# Designing a minibinder for adenosylmethionine decarboxylase

The starting design is a 74-residue minibinder whose three helices lie against the strands of its target, adenosylmethionine decarboxylase from Bacteroidota. The binder loop between helices 2 and 3 forms backbone hydrogen bonds with target Ala44 and Tyr46. All structures and binding outcomes here are computed, not measured.

Target sequence: MYNPGTHLIVSLVSDQQELLNSYEQFKTFTNHLIATHHLKMLGAVYHNFSPAGYTGVVCLSESHISIHTWPEHGLINMDIYLSNYERSNDDTVNKLYESYLDFFKAAVRELHTIKR

Starting binder: SEEEERDRRDDEALELLIEYFERRKRRRGDPGAQTLLDYLRAIRRERREALREGRPPEPLDVNEGFPEALRAAQ

Predicted complex (target, then binder):
């Protein structure tokens, strides 16, 4: 029986400009979360835009995490999708989400939850 | 040169990643995939514009072995 995964589409607001300006700390933190939760990473691509802001796309096994920042607006857009194909990940999705709220010291602007 | 080889590998990884999410969108109806595709295509446009203007493209930070993993996962 197909068990649809949880996809969080989230928009966050944060005043932590260093964390929004460039991807390096986000990348390190995300790699730590992936290891902590025993997720399988296929790889990632990160790109810093000039003068500030970045995009990151992290491919996991049948899953993904993505981010785009707008430091000039204090805005972070994220997708967190974990498939339930190999194991149940619904609790892990929420733990990842909470970890990113803490990392960015963020307020939630919007949150949409989709099962697919 | 090493820089030209890196630029070629960065472009290959970017194209493979776009293809990966295009397939995910088609196969699974992945609503988040369109947003990711938009970001990746914006990066591709920026790199193509740099080349047209005679500027070197900004290197991407791509995990070693990622293109191979993407090909295997398709």
């Amino acid at each position: 029986m197909y068990n649809p995964g949880t996809h969080l589409i989230v928009s966050l607001v944060s005043d932590q400009q260093e964390l929004l300006n460039s991807y390096e700390q986000f990348k390190t933190f995300t790699n730590h979360l992936i290891a902590t939760h025993h997720l399988k990473m296929l790889g990632a691509v990160y790109h810093n835009f000039s003068p500030a802001g970045y995009t990151g796309v992290v491919c996991l096994s049948e899953s993904h995490i993505s981010i785009h920042t707008w430091p000039e607006h204090g805005l972070i857009n994220m997708d967190i999708y974990l498939s339930n194909y190999e194991r149940s990940n619904d609790d892990t999705v929420n733990k990842l989400y909470e970890s990113y709220l803490d990392f960015f010291k963020a307020a939630v602007r919007e949150l949409h939850t989709i099962k697919r | 040169s090493e820089e030209e080889e890196r630029d070629r590998r960065d472009d290959e990884a970017l194209e493979l990643l776009i293809e990966y999410f295009e397939r995910r969108k088609r196969r699974r109806g992945d609503p988040g995939a369109q947003t990711l595709l938009d970001y990746l295509r914006a990066i591709r446009r920026e790199r193509r514009e740099a080349l047209r203007e005679g500027r070197p493209p900004e290197p991407l930070d791509v995990n070693e072995g990622f293109p191979e993993a993407l090909r295997a996962a398709q």

Each round mutates the parent sequence, meaning the best binder so far.

## Round 1: D30A

Binder loop residue Asp30 forms a salt bridge with target Arg116. What does D30A do to the interaction?

Prediction: Nothing notable; the interaction holds, and the parent sequence stays.

Alanine makes no lasting contact, but binder Arg24 trades an unfavorable approach to target Arg116 for a salt bridge with target Glu62, which may compensate.

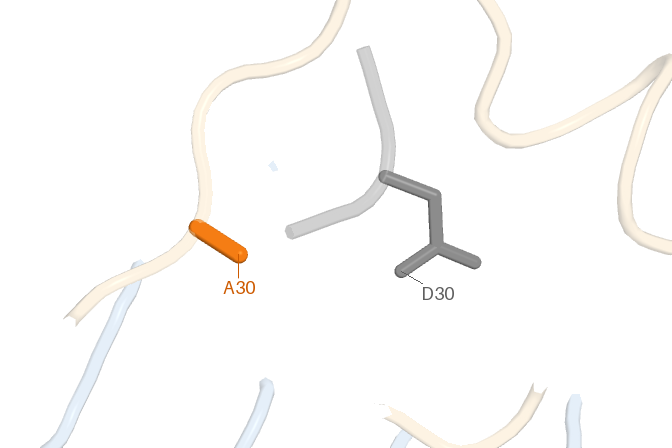
D30A, with the old binder overlaid on the new pose: old side chain gray, new orange, and target residues, otherwise blue, too distant to appear. Here and below, any dashes link polar atoms that lie close in one sampled model; some don't hold up in repeat predictions, and the text doesn't count them.

## Round 2: F66V

Binder Phe66, in helix 3, covers target Leu42, Gly43, Ala44, Val45 and Cys59. What would you expect F66V to do to binding?

Prediction: Probably weaken it, so Phe66 stays.

Valine reaches only target Gly43. Although still hydrophobic, it seems too small to span the patch.

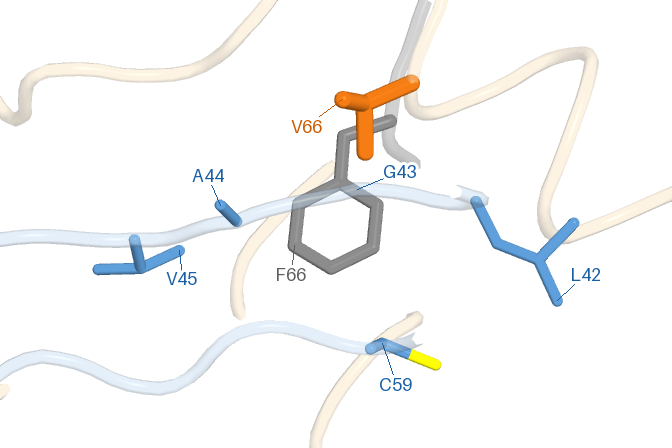
F66V beside target Leu42, Gly43, Ala44, Val45 and Cys59.

## Round 3: N63D

Binder loop residue Asn63 rests on target Gly43 and hydrogen-bonds to the backbone of target Ala44. Does N63D leave binding better or worse?

Prediction: Neither; binding looks about equal, and Asn63 stays.

Aspartate preserves these contacts, suggesting that shape and backbone pairing matter more here than charge.

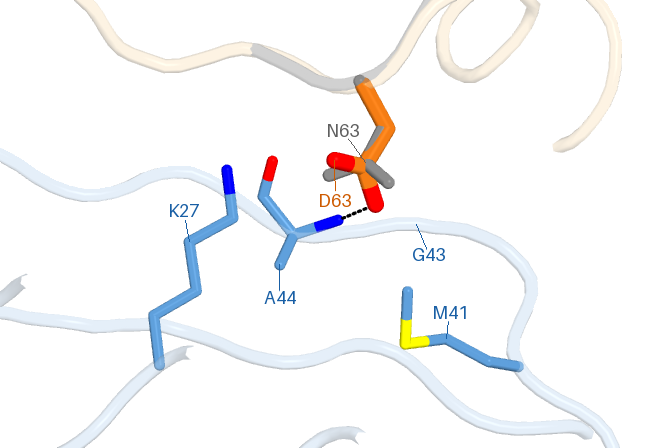
N63D beside target Lys27, Met41, Gly43 and Ala44.

## Round 4: I43H

Binder Ile43, in helix 2, sits against target His47 and Phe49. Is I43H likely to strengthen binding?

Prediction: No, it probably weakens it. Ile43 stays.

The variant cannot be placed reliably, so its contacts are unknown. A polar ring may be a poor substitute for a branched hydrocarbon here.

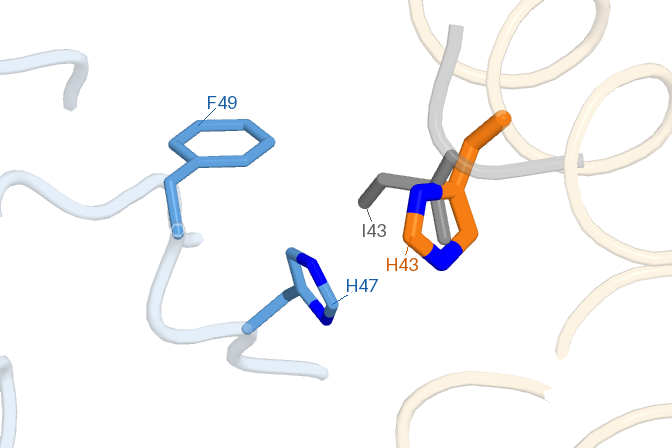
I43H with target His47 and Phe49.

## Round 5: L70I

Binder Leu70, in helix 3, only grazes target Cys59. True or false: L70I changes binding very little?

Prediction: False; binding deteriorates, and Leu70 stays.

Isoleucine settles against target Cys59, while binder Phe21 and Phe66 both lose touch with it. The new contact may come at the expense of better aromatic packing.

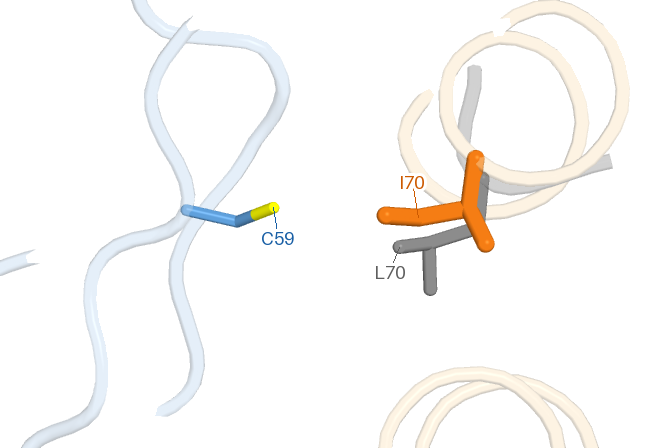
L70I beside target Cys59.

## Round 6: F21N

Binder Phe21, in helix 1, lies against target Val57, Cys59 and His64. Does F21N give a better, worse or equivalent binder?

Prediction: A worse binder, so Phe21 stays.

Asparagine finds no stable contact, probably being too short and polar for this largely nonpolar surface.

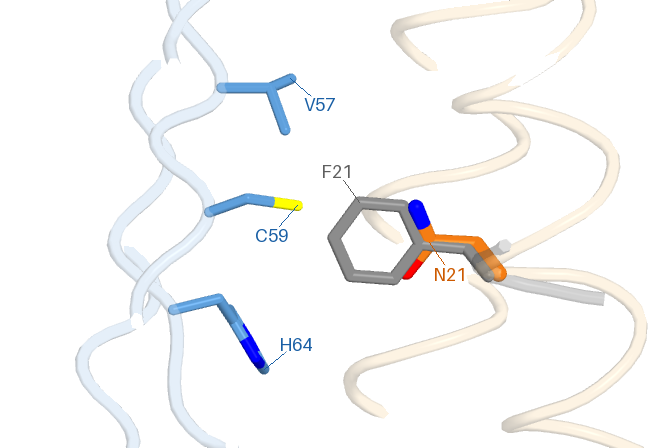
F21N with target Val57, Cys59 and His64.

## Round 7: D61F

Binder loop residue Asp61 hydrogen-bonds to target Tyr23, forms a salt bridge with target Lys27 and pairs backbones with target Tyr46. What does D61F do to the interaction?

Prediction: It tightens the interaction greatly. D61F enters the parent sequence.

Phenylalanine keeps the backbone pairing and nestles against target Tyr23, Lys27 and Tyr46. Two aromatic rings and lysine's hydrocarbon stem plausibly reward burial more than they rewarded aspartate's polar bonds, which compete with water.

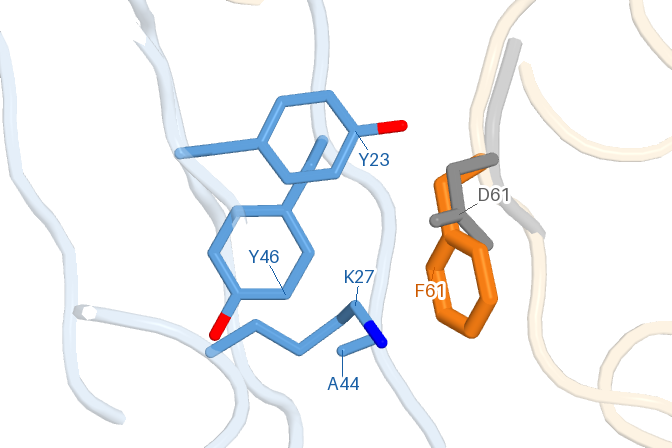
D61F beside target Tyr23, Lys27, Ala44 and Tyr46.

## Round 8: T35K

Binder Thr35, in helix 2, has no consistent target contact. What would you expect T35K to do to binding?

Prediction: Probably nothing. The parent sequence is unchanged.

Lysine forms a salt bridge with target Asp79, but the cost of stripping water from both charges may cancel the benefit.

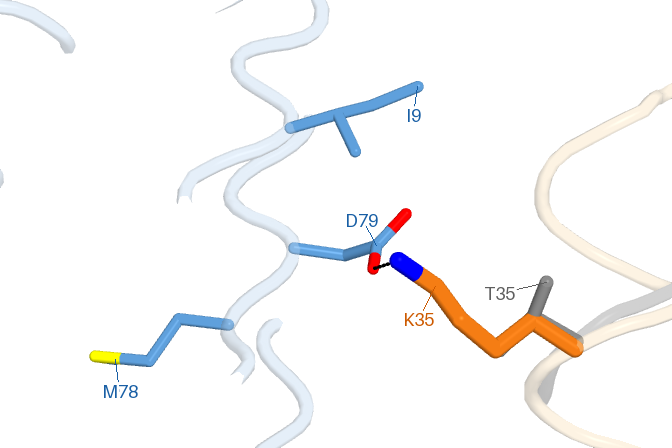
T35K with target Ile9, Met78 and Asp79.

## Round 9: L60S

Binder loop residue Leu60 leans on target His47. Does L60S leave binding better or worse?

Prediction: Worse, so Leu60 stays.

Serine hydrogen-bonds to target His47 and, through its backbone, to target Tyr23. These bonds apparently cannot replace leucine's packing, and binder Glu58 also loses contact with that histidine.

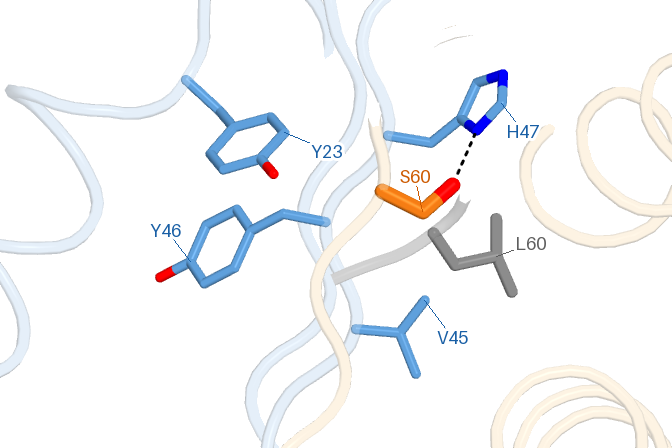
L60S beside target Tyr23, Val45, Tyr46 and His47.

## Round 10: E58K

Binder loop residue Glu58 rests against target His47. Is E58K likely to strengthen binding?

Prediction: Yes, likely. E58K joins the parent sequence.

Lysine hydrogen-bonds to the backbone of target Asn48, and binder Tyr39 gains a hydrogen bond to target Asn77. Unlike glutamate, lysine can donate to a backbone carbonyl, which may explain the gain.

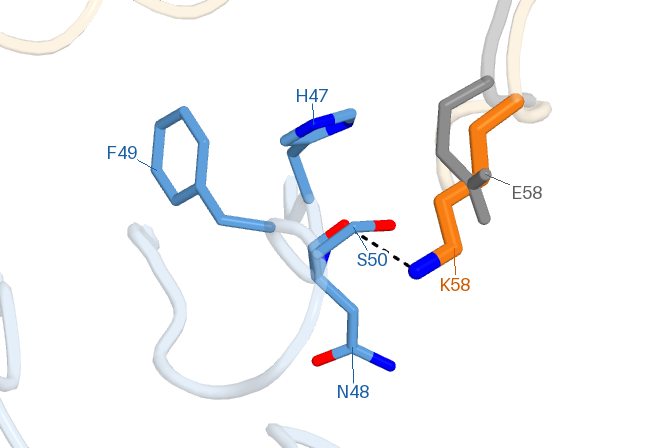
E58K beside target His47, Asn48, Phe49 and Ser50.

## Round 11: T35K

Binder Thr35 still lacks a steady partner, but the parent sequence now carries E58K. True or false: T35K changes binding very little?

Prediction: False; binding improves, and T35K is carried forward.

This time lysine merely brushes target Asn77, so its contacts do not explain the result. The contrast with round 8 suggests that a mutation's value can depend on the surrounding sequence.

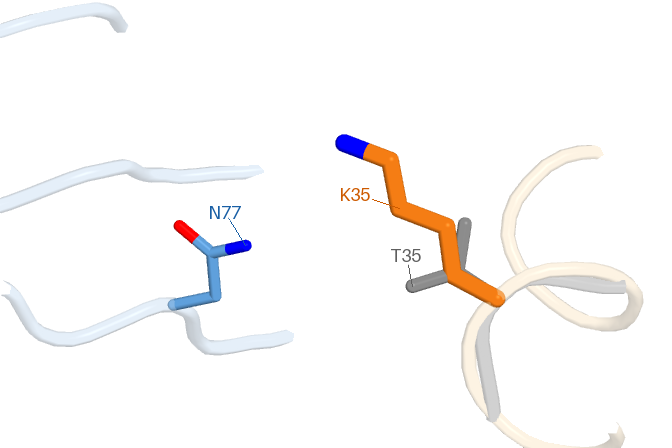
T35K with target Asn77.

## Round 12: K58Y

Binder Lys58 now lies along target His47 and Asn48, hydrogen-bonding to the latter's backbone and to target Ser50. Does K58Y give a better, worse or equivalent binder?

Prediction: A far worse binder, so Lys58 stays.

Tyrosine engages only target Ser50, and binder Tyr39 loses its contacts with target Trp70 and Asn77. A rigid ring probably cannot follow the strand as lysine does.

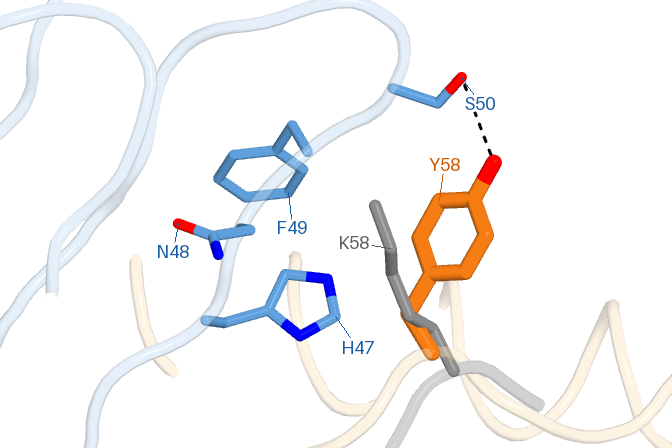
K58Y beside target His47, Asn48, Phe49 and Ser50.

## Round 13: F61M

Binder Phe61 sits among target Tyr23, Lys27 and Tyr46. What does F61M do to the interaction?

Prediction: It loosens the interaction. Phe61 stays.

Methionine keeps these partners and the backbone pairing, and adds target Ala44, so the contacts alone do not explain the loss. A flat, rigid ring may fit the tyrosines better than a flexible chain.

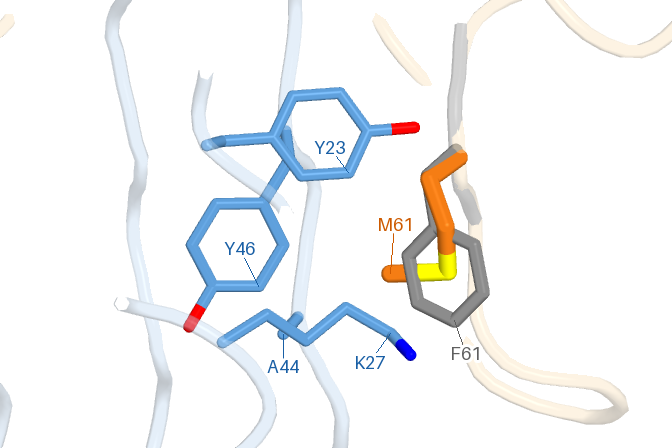
F61M beside target Tyr23, Lys27, Ala44 and Tyr46.

## Round 14: I43M

Binder Ile43 now touches target His47, Phe49 and Thr55. What would you expect I43M to do to binding?

Prediction: Probably weaken it greatly, so Ile43 stays.

Methionine misses target Phe49, and binder Tyr39, a helical turn away, loses target Trp70 and Asn77. Together with I43H, this suggests that the site needs isoleucine's compact shape as well as its hydrophobicity.

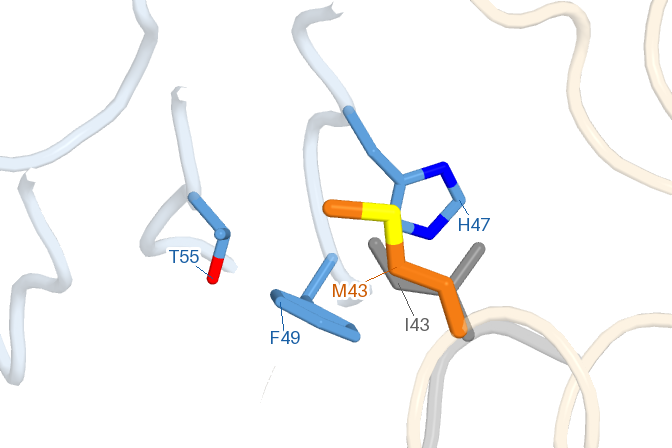
I43M beside target His47, Phe49 and Thr55.

## Round 15: F66P

Binder Phe66 still spans target Leu42 through Val45, plus Cys59. Does F66P leave binding better or worse?

Prediction: Far worse. Phe66 stays.

No trustworthy bound arrangement emerges. Like valine, proline lacks the broad aromatic surface, and it may also distort helix 3.

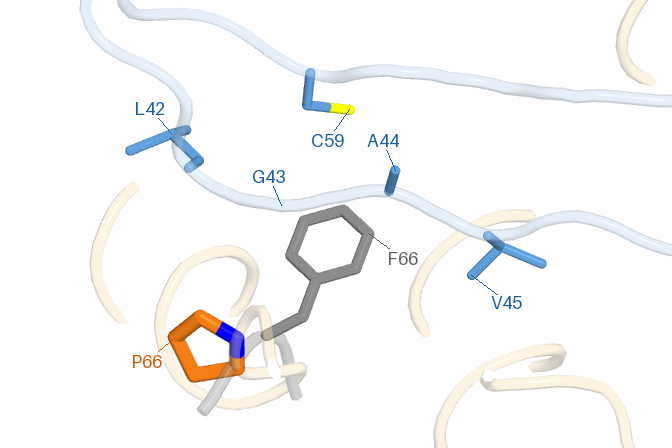
F66P overlaid on the earlier design's pose, with target Leu42, Gly43, Ala44, Val45 and Cys59.

## Round 16: L17F

Binder Leu17, in helix 1, meets target Val45 and Val57. Is L17F likely to strengthen binding?

Prediction: No, it probably weakens it sharply. Leu17 stays.

Phenylalanine keeps both valines and adds target Ala44, but binder Val62 loses target Val45, and binder Tyr39 loses target Trp70 and Asn77. The larger ring may wedge other parts of the interface apart.

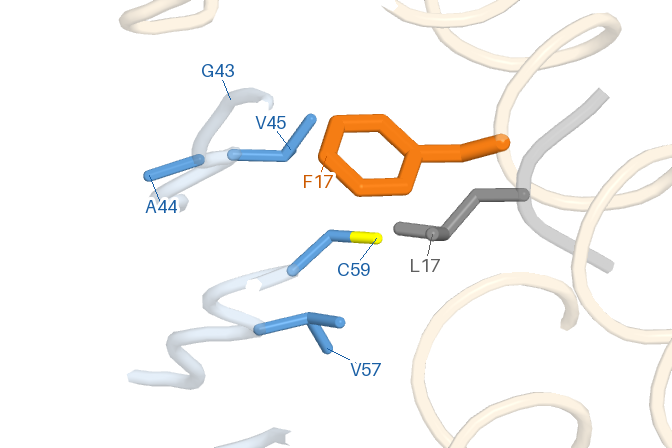
L17F beside target Gly43, Ala44, Val45, Val57 and Cys59.

## Round 17: F61N

Binder Phe61 contacts target Tyr23, Lys27 and Tyr46, pairing backbones with the last. True or false: F61N changes binding very little?

Prediction: False; binding deteriorates greatly, and Phe61 stays.

Asparagine hydrogen-bonds to target Tyr23 and Lys27 but loses Tyr46 entirely. Binder Asn63 also loses its backbone pairing with target Ala44, suggesting that the ring helps seat the whole loop.

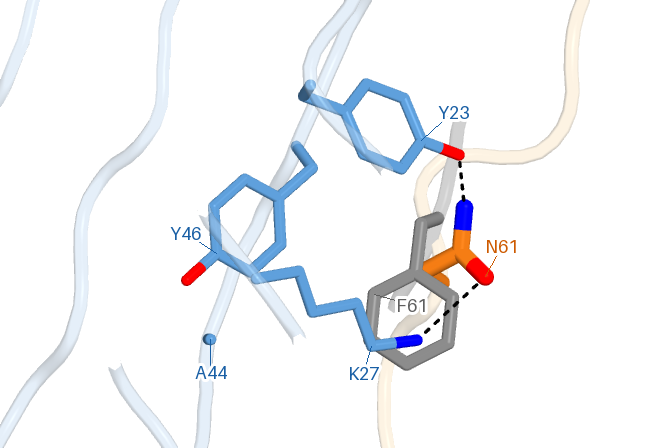
F61N beside target Tyr23, Lys27, Ala44 and Tyr46.

## What this target wants

The best design is T35K/E58K/D61F, predicted to bind far better than the start, with a confidently modelled interface.

Final binder: SEEEERDRRDDEALELLIEYFERRKRRRGDPGAQKLLDYLRAIRRERREALREGRPPKPLFVNEGFPEALRAAQ

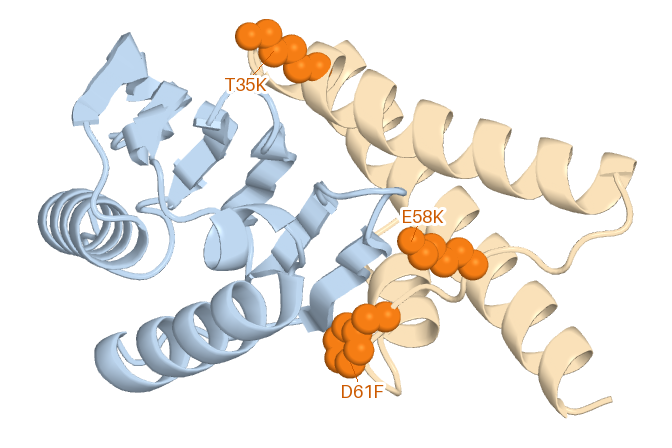
The final complex, with the target pale blue, the binder pale orange and the T35K/E58K/D61F side chains as orange spheres.

The predictions favor a binder loop that pairs backbones with target Ala44 and Tyr46. Within that loop, they favor phenylalanine at 61 against the target's tyrosines, leucine at 60, and lysine at 58 to reach the backbone of target Asn48.

On the binder's helices, they favor aromatic rings at 21 and 66, leucine at 17 and 70, and isoleucine at 43. Lysine at 35 is predicted to help once Lys58 is present, for unclear reasons. Binder Tyr39's contacts with target Trp70 and Asn77 may be worth preserving, since several large predicted losses coincide with their disappearance. Binder positions 30 and 63 tolerate the mutations tried.

The predictions argue against replacing the nonpolar anchors with small or polar side chains, enlarging Leu17, or putting proline at 66. They favor fit over extra contacts, which can come at the cost of better ones nearby.